The target is an acetyltransferase from Clostridium, or possibly one domain of it.

Target sequence: MAEIKEGNHKFYIGADEDNIKAVVTYMDSGENNIILDHTFVSPELRGKNIGQQLVKRVVDFARQHNKKIIPQCWFAEEEFVSHKEYEDVWFK

Starting nanobody (numbered sequentially, not by an antibody scheme): QVQLVESGGGLVQVGGSLRLSCVVSGSVKNVVFVGWYRQAPGKRREMVADISRSGYTDYAGSVKGRFTISRDNAKKTSYLQMNNVKPEDTGVYYCRLLSSDSYWGQGTQVTVSS

Structure prediction before any mutation:
């Protein structure tokens, strides 16, 4: 499994924040919500469930901080639809 | 050091078209994506479109088929072509660049009128 690192309003895979290969970003939405606004996976990492792992990392973060997630990118929306276990953090 | 400046906003009639531009000044290494976001009065800021360094694009469902994001790397500029605009497209449009950090522009107002 690739190591997912925490950055400023993001979780990423890469040597450091200047060398990102895959990333999920979020924005604050008030005190209790975050907007999952973008996922990116480099072509060489595609087909390896990296996007799914990044979304899960945001879900874990939201649970730890008592936040709800507003998915605003196509990939994240599909992940929330297909993963009933994410319902606890899904802001509808 | 790094600055993003939006332009091209203004008043546009329902069904009309408008092109927004975002020029990046300064040195930015390893750009991951550039994108456009918008915020209507009383609403949260939302993603509209983005384009990765590999050229892949993504769009909010509400703008698919009407808006097109593109970029010109030689000019360090991204564009949002807004076609067939609707009243709900009214808001402040921000460009964003993600590299090691996120950079945001100051915003440009788009107002759709009948």
């Amino acid at each position: 499994m690739a190591e997912i690192k925490e950055g400023n309003h993001k979780f990423y895979i890469g040597a450091d924040e200047d060398n990102i290969k895959a990333v999920v970003t979020y924005m604050d939405s008030g005190e209790n919500n975050i907007i999952l606004d973008h996922t990116f996976v480099s072509p060489e990492l595609r087909g390896k469930n990296i996007g799914q792992q990044l979304v899960k990392r945001v879900v874990d973060f939201a649970r730890q901080h008592n936040k709800k997630i507003i998915p605003q990118c196509w990939f994240a929306e599909e992940e929330f639809v297909s993963h009933k276990e994410y319902e606890d953090v899904w802001f509808k | 050091q790094v600055q993003l400046v939006e332009s091209g906003g203004g008043l546009v009639q329902v069904g009309g078209s408008l092109r927004l531009s975002c020029v990046v000044s300064g040195s930015v290494k390893n750009v991951v994506f550039v994108g456009w976001y918008r915020q209507a009065p009383g609403k949260r800021r939302e993603m509209v479109a983005d384009i990765s360094r590999s050229g892949y694009t993504d769009y909010a469902g509400s703008v698919k088929g009407r808006f097109t994001i593109s970029r010109d790397n030689a000019k360090k500029t991204s564009y949002l072509q807004m076609n067939n605009v609707k009243p709900e497209d009214t808001g402040v449009y921000y460009c964003r660049l993600l590299s090691s950090d996120s950079y945001w522009g100051q915003g440009t107002q788009v107002t759709v009128s009948s």

The structures and effects on binding described here are all computed, so they are at best plausible guesses rather than measurements.

The first variant of the nanobody is Phe33Leu + Ser100Tyr. Phe33, in CDR1, rests against target His38, while Ser100, in CDR3, lies along target Glu17 and Asp18 and hydrogen bonds to Asp18 and, through its backbone, to Lys10. The variant is expected to be a weaker binder than the start. It cannot be placed reliably on the target, and neither mutation can be singled out as the cause.

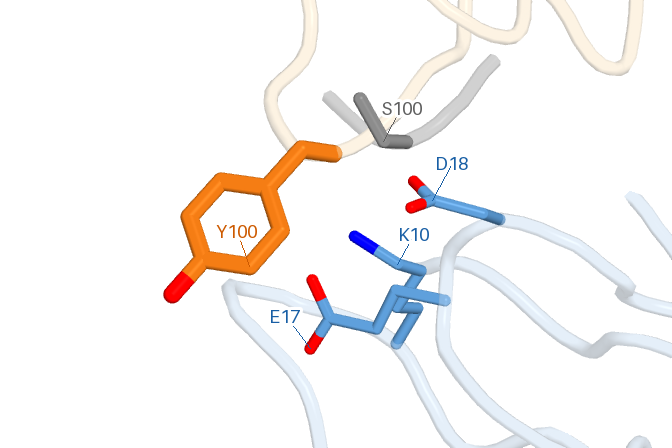
Ser100Tyr near target Lys10, Glu17 and Asp18, with the old side chain gray, the new one orange and target residues blue. Here and below, any dashes link polar atoms that lie close in one sampled model; some don't hold up in repeat predictions, and the text doesn't count them.

Next, again from the start, comes Asn30Leu in CDR1. Asn30 touches target Asp18 and hydrogen bonds to its backbone. The mutation is predicted to be deleterious. The binding geometry becomes uncertain, perhaps because leucine's side chain cannot make that hydrogen bond.

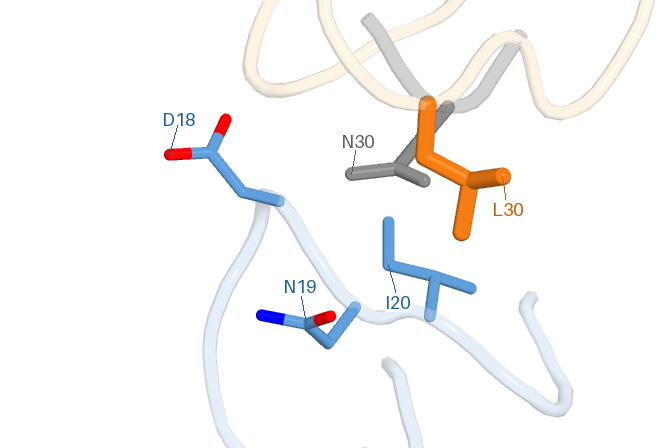
Asn30Leu beside target Asp18, Asn19 and Ile20.

Phe33Leu + Asp50His alters two neighbors of target His38: Phe33 leans on it, and Asp50, in CDR2, hydrogen bonds to it. This variant is expected to be a weaker binder than the start. No dependable complex emerges. A carboxylate may suit His38 better than another histidine does, though Phe33Leu could also be responsible.

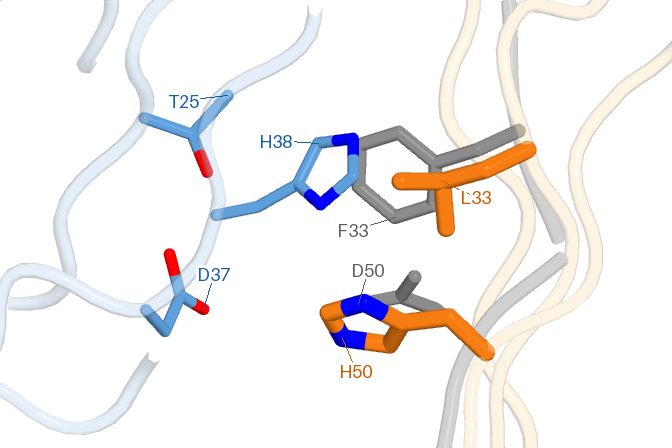
Asp50His and Phe33Leu around target Thr25, Asp37 and His38.

Leu98Ile changes a CDR3 residue that sits on Val23 and Thr25, in a target strand. It is predicted to be deleterious, so the start remains the best design so far. The nanobody's position is left unresolved. Isoleucine is as hydrophobic as leucine but branches closer to the backbone, which suggests that shape matters here.

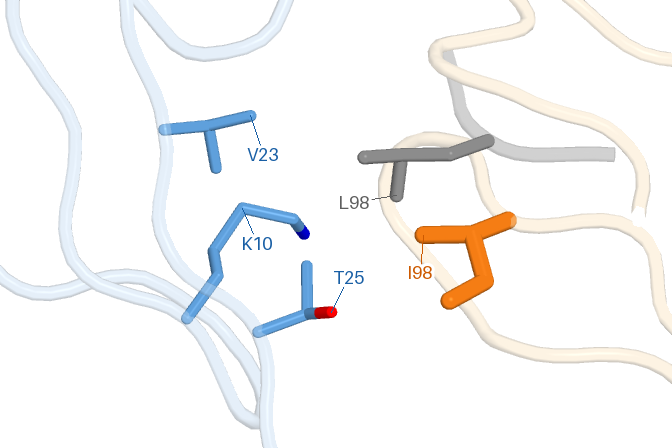
Leu98Ile with target Lys10, Val23 and Thr25.

Arg53Ser + Ser54Asn changes adjacent CDR2 residues. Arg53 contacts target Phe40 and hydrogen bonds to the backbone of target Ile20, while Ser54 only grazes target Phe40 and Pro43. The pair is predicted to be beneficial and becomes the best design so far. Ser53 now just brushes Phe40, Asn54 settles against the ring, and binder Leu98 loses touch with target Thr25. The larger residue may be better placed at 54 than at 53, but the contacts do not clearly explain the gain.

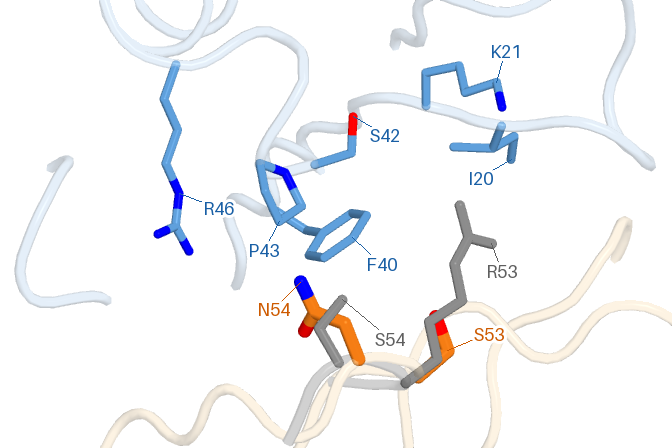
Arg53Ser and Ser54Asn near target Ile20, Lys21, Phe40, Ser42, Pro43 and Arg46.

On this new background comes Ser52Gly + Asp101Ser. Ser52, in CDR2, lies against target Phe40, and Asp101, in CDR3, is marginally in reach of target Asn8. The result is expected to be a weaker binder. Gly52 hardly reaches Phe40 and Ser101 has no lasting partner, although binder Tyr56 gains a hydrogen bond to target Arg46. Less cover on Phe40 or a floppier loop could account for the loss, as could the change at 101.

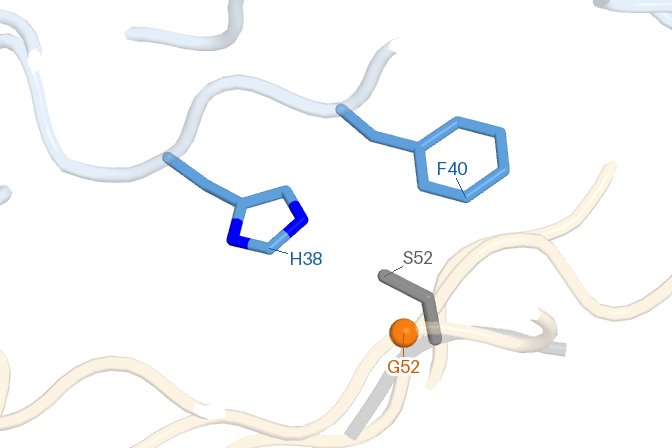
Ser52Gly beside target His38 and Phe40.

Asn30Leu + Ser52Thr replaces the asparagine bonded to the backbone of target Asp18 and the serine on target Phe40. The combination is predicted to be deleterious. Leu30 touches target Asp18 and Asn19 without the hydrogen bond, and Thr52 stays on Phe40. Elsewhere, binder Leu98 displaces Phe33 from target Thr25, and binder Asp101 bonds to target Asn8. Since Asn30Leu was also unfavorable alone, it is the likelier cause.

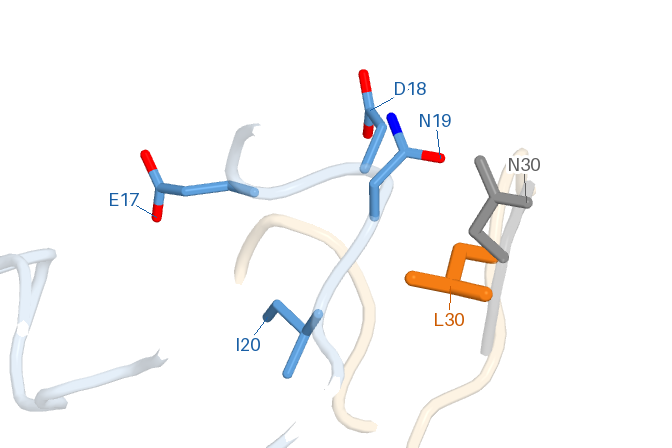
Asn30Leu among target Glu17, Asp18, Asn19 and Ile20.

Phe33Ser removes an aromatic ring that, in the best design so far, covers target Thr25 and His38. This variant is expected to be a much stronger binder and is carried forward. Ser33 hydrogen bonds to His38, and binder Leu98 now meets both Thr25 and His38, while binder Asp50 fits less closely against His38. The small hydroxyl side chain probably helps by giving the histidine a polar partner and leaving room for Leu98. Leucine at 33, tried earlier, offers no such partner.

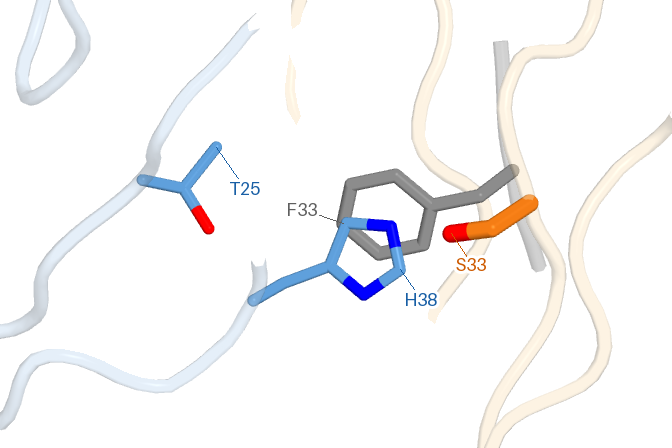
Phe33Ser next to target Thr25 and His38.

Leu98Arg then replaces the leucine lying on target Thr25 and His38. It is predicted to be strongly deleterious. The model finds no trustworthy arrangement of the two proteins. A long, charged side chain is probably hard to bury in this snug spot, especially near the binder's own Arg96.

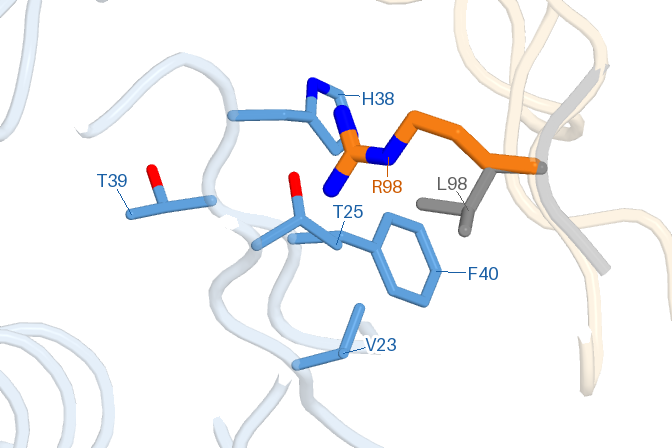
Leu98Arg, overlaid on the earlier design's pose, with target Val23, Thr25, His38, Thr39 and Phe40.

Ser33Phe + Ser99Gly restores the ring in place of the serine bonded to target His38, and trims a CDR3 residue that skims target Glu17 and Ile20. The variant is expected to be a weaker binder. Phe33 reclaims target Thr25 and His38, Leu98 loses both, and Gly99 remains as peripheral as the serine was. Binder Asp50 and Ser52 gain contacts with His38, and Ser100 with target Asp18, evidently without compensating. This fits the idea that Phe33 crowds out Leu98, though the glycine's share is unknown.

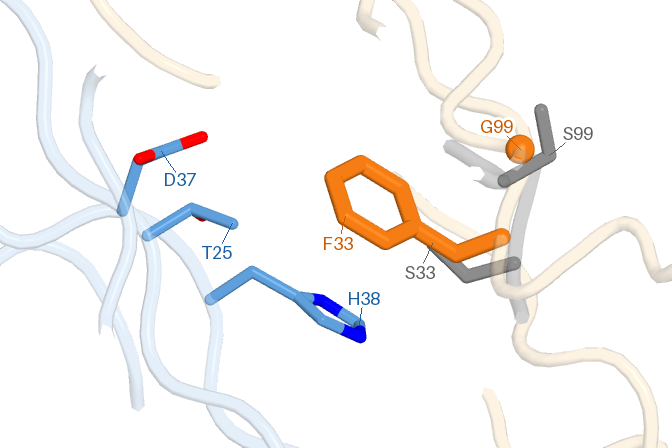
Ser33Phe + Ser99Gly, shown with target Thr25, Asp37 and His38.

Val32Ile + Ser52Asp acts around target Phe40, which both old residues touch; Val32, in CDR1, also contacts target Ile20. The pair is predicted to be beneficial and becomes the best design so far. Ile32 keeps those partners and extends to target Val23, while Asp52 remains on Phe40. Binder Asn54 reaches target Pro43 and binder Asp58 reaches target Cys73, while Asn30 loosens against target Asp18 but keeps its hydrogen bond. Isoleucine's extra carbon plausibly fills the hydrophobic patch better, but the credit cannot be divided between the mutations.

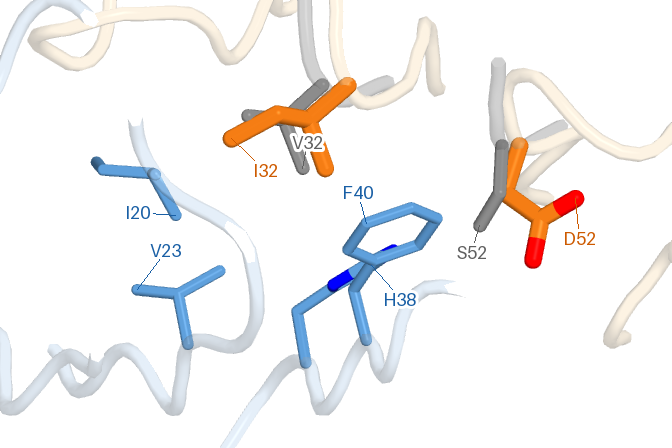
Val32Ile and Ser52Asp with target Ile20, Val23, His38 and Phe40.

Leu98Ser shrinks the side chain resting on target Thr25 and His38. The variant is expected to be a far weaker binder. Ser98 makes no persistent contact with the target, although binder Ser100 gains a hydrogen bond to target Asp18. With isoleucine, arginine and serine all disfavored, the site appears to need leucine's combination of size, shape and hydrophobicity.

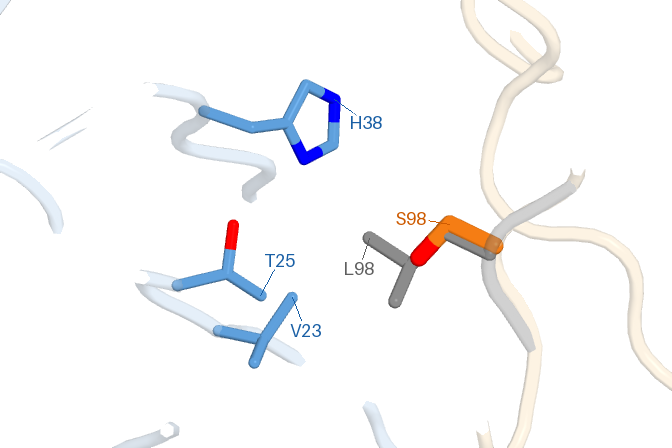
Leu98Ser facing target Val23, Thr25 and His38.

In Tyr56Met + Arg96Gly, the CDR2 tyrosine has only glancing contact with target Trp74, whereas Arg96, in CDR3, forms a salt bridge with target Asp37 and a hydrogen bond to target Thr25. The pair is predicted to be highly deleterious. The complex is no longer well defined. Losing the arginine is the more probable reason, since glycine cannot balance the charge of Asp37, but it is not tested alone.

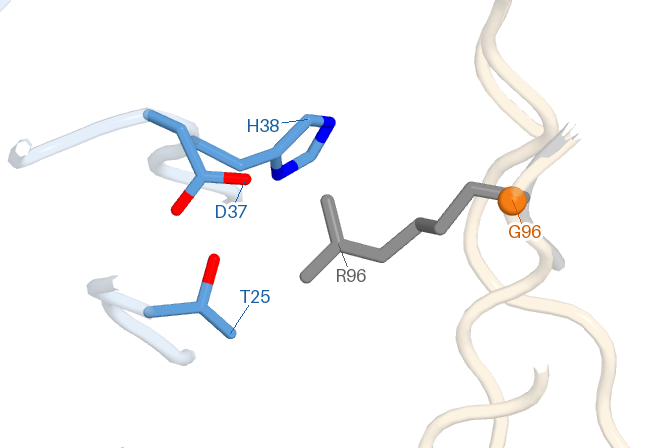
Arg96Gly, overlaid on the earlier design's pose, with target Thr25, Asp37 and His38.

Asn30Thr + Asp52Pro replaces the residues that bond to the backbone of target Asp18 and lean on target Phe40, respectively. This variant is expected to be a much weaker binder. Neither new residue holds a contact, and binder Ile32 slips off target Val23. Binder Lys29 forms a salt bridge with Asp18, and the backbone of binder Arg45 bonds to target Gln72. Threonine may be too short to stand in for asparagine, and proline may distort CDR2.

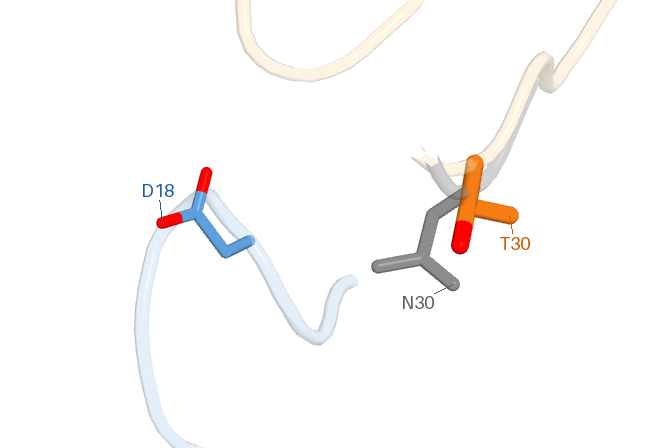
Asn30Thr beside target Asp18.

Asp52Leu puts a hydrophobic residue where the aspartate meets target Phe40. It is predicted to be strongly deleterious. Leu52 still touches the ring, but binder Ile32, Asn54 and Asp58 lose their respective contacts with target Val23, Pro43 and Cys73. Although leucine would seem a natural partner for phenylalanine, it may keep the surrounding residues from seating closely. Because Ile32 is retained, this variant shows that the identity of residue 52 matters in its own right.

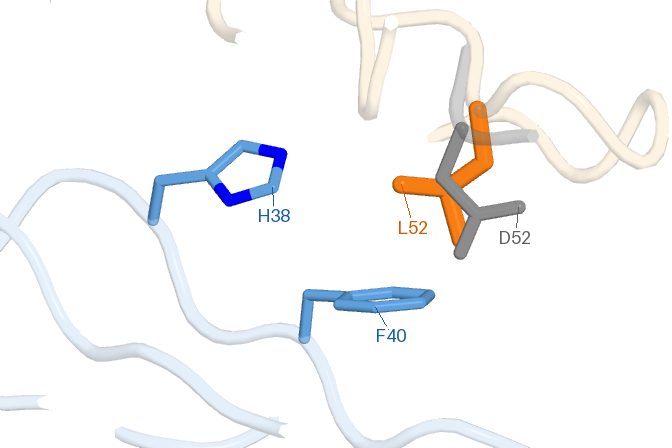
Asp52Leu near target His38 and Phe40.

Asp50Gln + Arg96Leu removes two charges: the aspartate bonded to target His38 and the arginine that engages target Asp37 and Thr25. The variant is expected to be a far weaker binder. Its placement on the target is unreliable. The polar network around Asp37 and His38 is probably disrupted, in keeping with the earlier variants at 50 and 96, though neither position has been changed by itself.

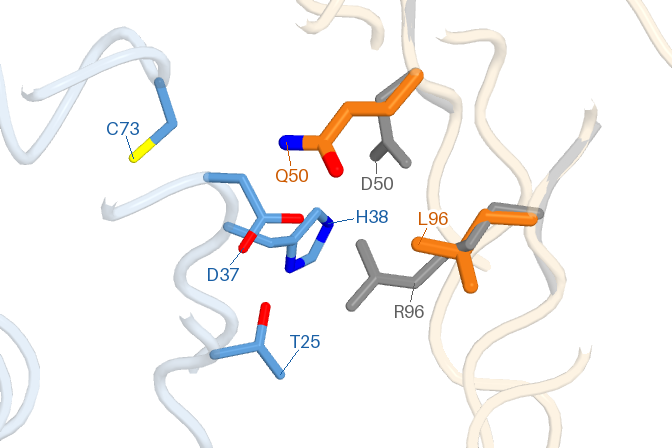
Asp50Gln and Arg96Leu, overlaid on the earlier design's pose, with target Thr25, Asp37, His38 and Cys73.

Ser100Met lengthens a residue that touches target Glu17 and bonds through its backbone to target Lys10. The mutation is predicted to be deleterious. Met100 keeps both interactions, so the contacts do not explain the result. A small polar residue may simply suit this acidic loop better, which would also fit the variant carrying Tyr100.

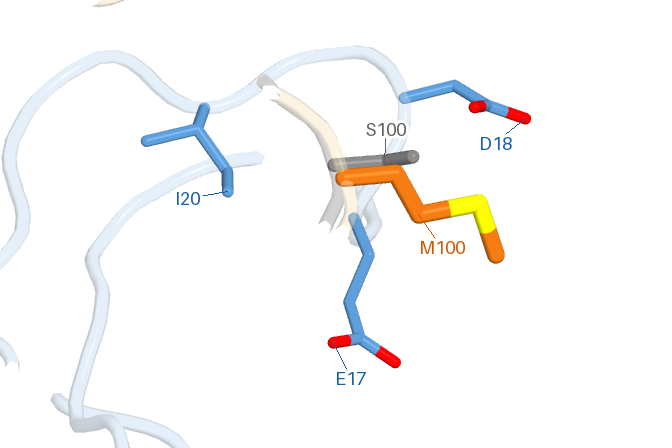
Ser100Met alongside target Glu17, Asp18 and Ile20.

Ile32Val + Leu98Ser shortens the isoleucine on target Ile20, Val23 and Phe40 and the leucine on target Thr25 and His38. The result is expected to be a much weaker binder. No credible binding mode is found. Leu98Ser alone was already very costly, so it may explain most of the loss, with valine perhaps thinning the hydrophobic contact further.

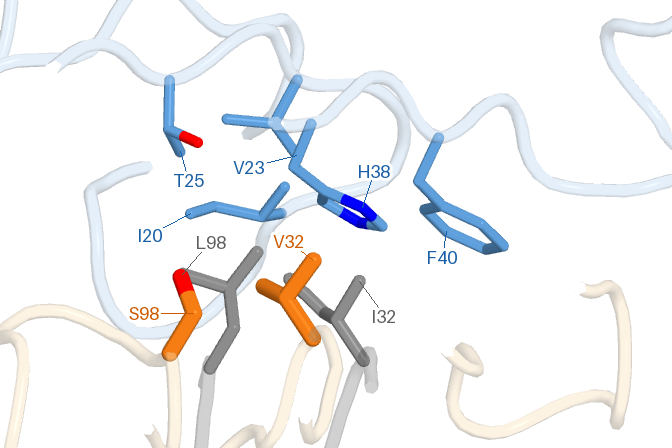
Ile32Val and Leu98Ser with target Ile20, Val23, Thr25, His38 and Phe40.

The best design overall carries Val32Ile + Phe33Ser + Ser52Asp + Arg53Ser + Ser54Asn. Its interface is modelled with confidence, and it is expected to be a much stronger binder than the start.

Final sequence: QVQLVESGGGLVQVGGSLRLSCVVSGSVKNVISVGWYRQAPGKRREMVADIDSNGYTDYAGSVKGRFTISRDNAKKTSYLQMNNVKPEDTGVYYCRLLSSDSYWGQGTQVTVSS

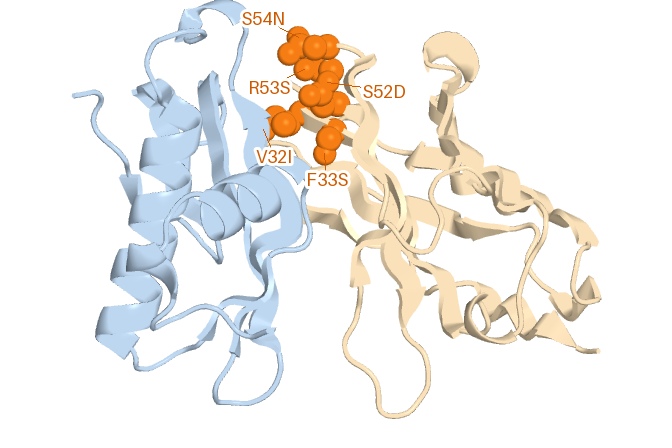
The final complex, with the target pale blue, the binder pale orange and side chains that differ from the start as orange spheres.

For this target, the predictions favor a close fit to the strands bearing Val23, Thr25, Asp37, His38 and Phe40. On the binder, the clearest preferences are leucine at 98, against target Thr25 and His38, and a small hydrogen-bonding serine at 33 that leaves it room. At 52, aspartate is favored over leucine beside target Phe40, and Asn30 is worth keeping for its bond to the target backbone at Asp18. Evidence from paired mutations supports Ile32 on the target's Ile20, Val23 and Phe40 patch, Ser53 with Asn54, and the charged Asp50 and Arg96 facing target His38 and Asp37. Binder framework residues Tyr37, Arg44, Arg45, Met47 and Trp104, along with Asp58 in CDR2, extend the interface over target Met27, Ile35, Asp37, Ile70 and Gln72 to Trp74, but are untested.

The predictions argue against bulk at binder positions 33 and 100, leucine at 30 or 52, and isoleucine, arginine or serine at 98. They also advise caution with glycine or proline at 52 and with removing the charges at 50 and 96.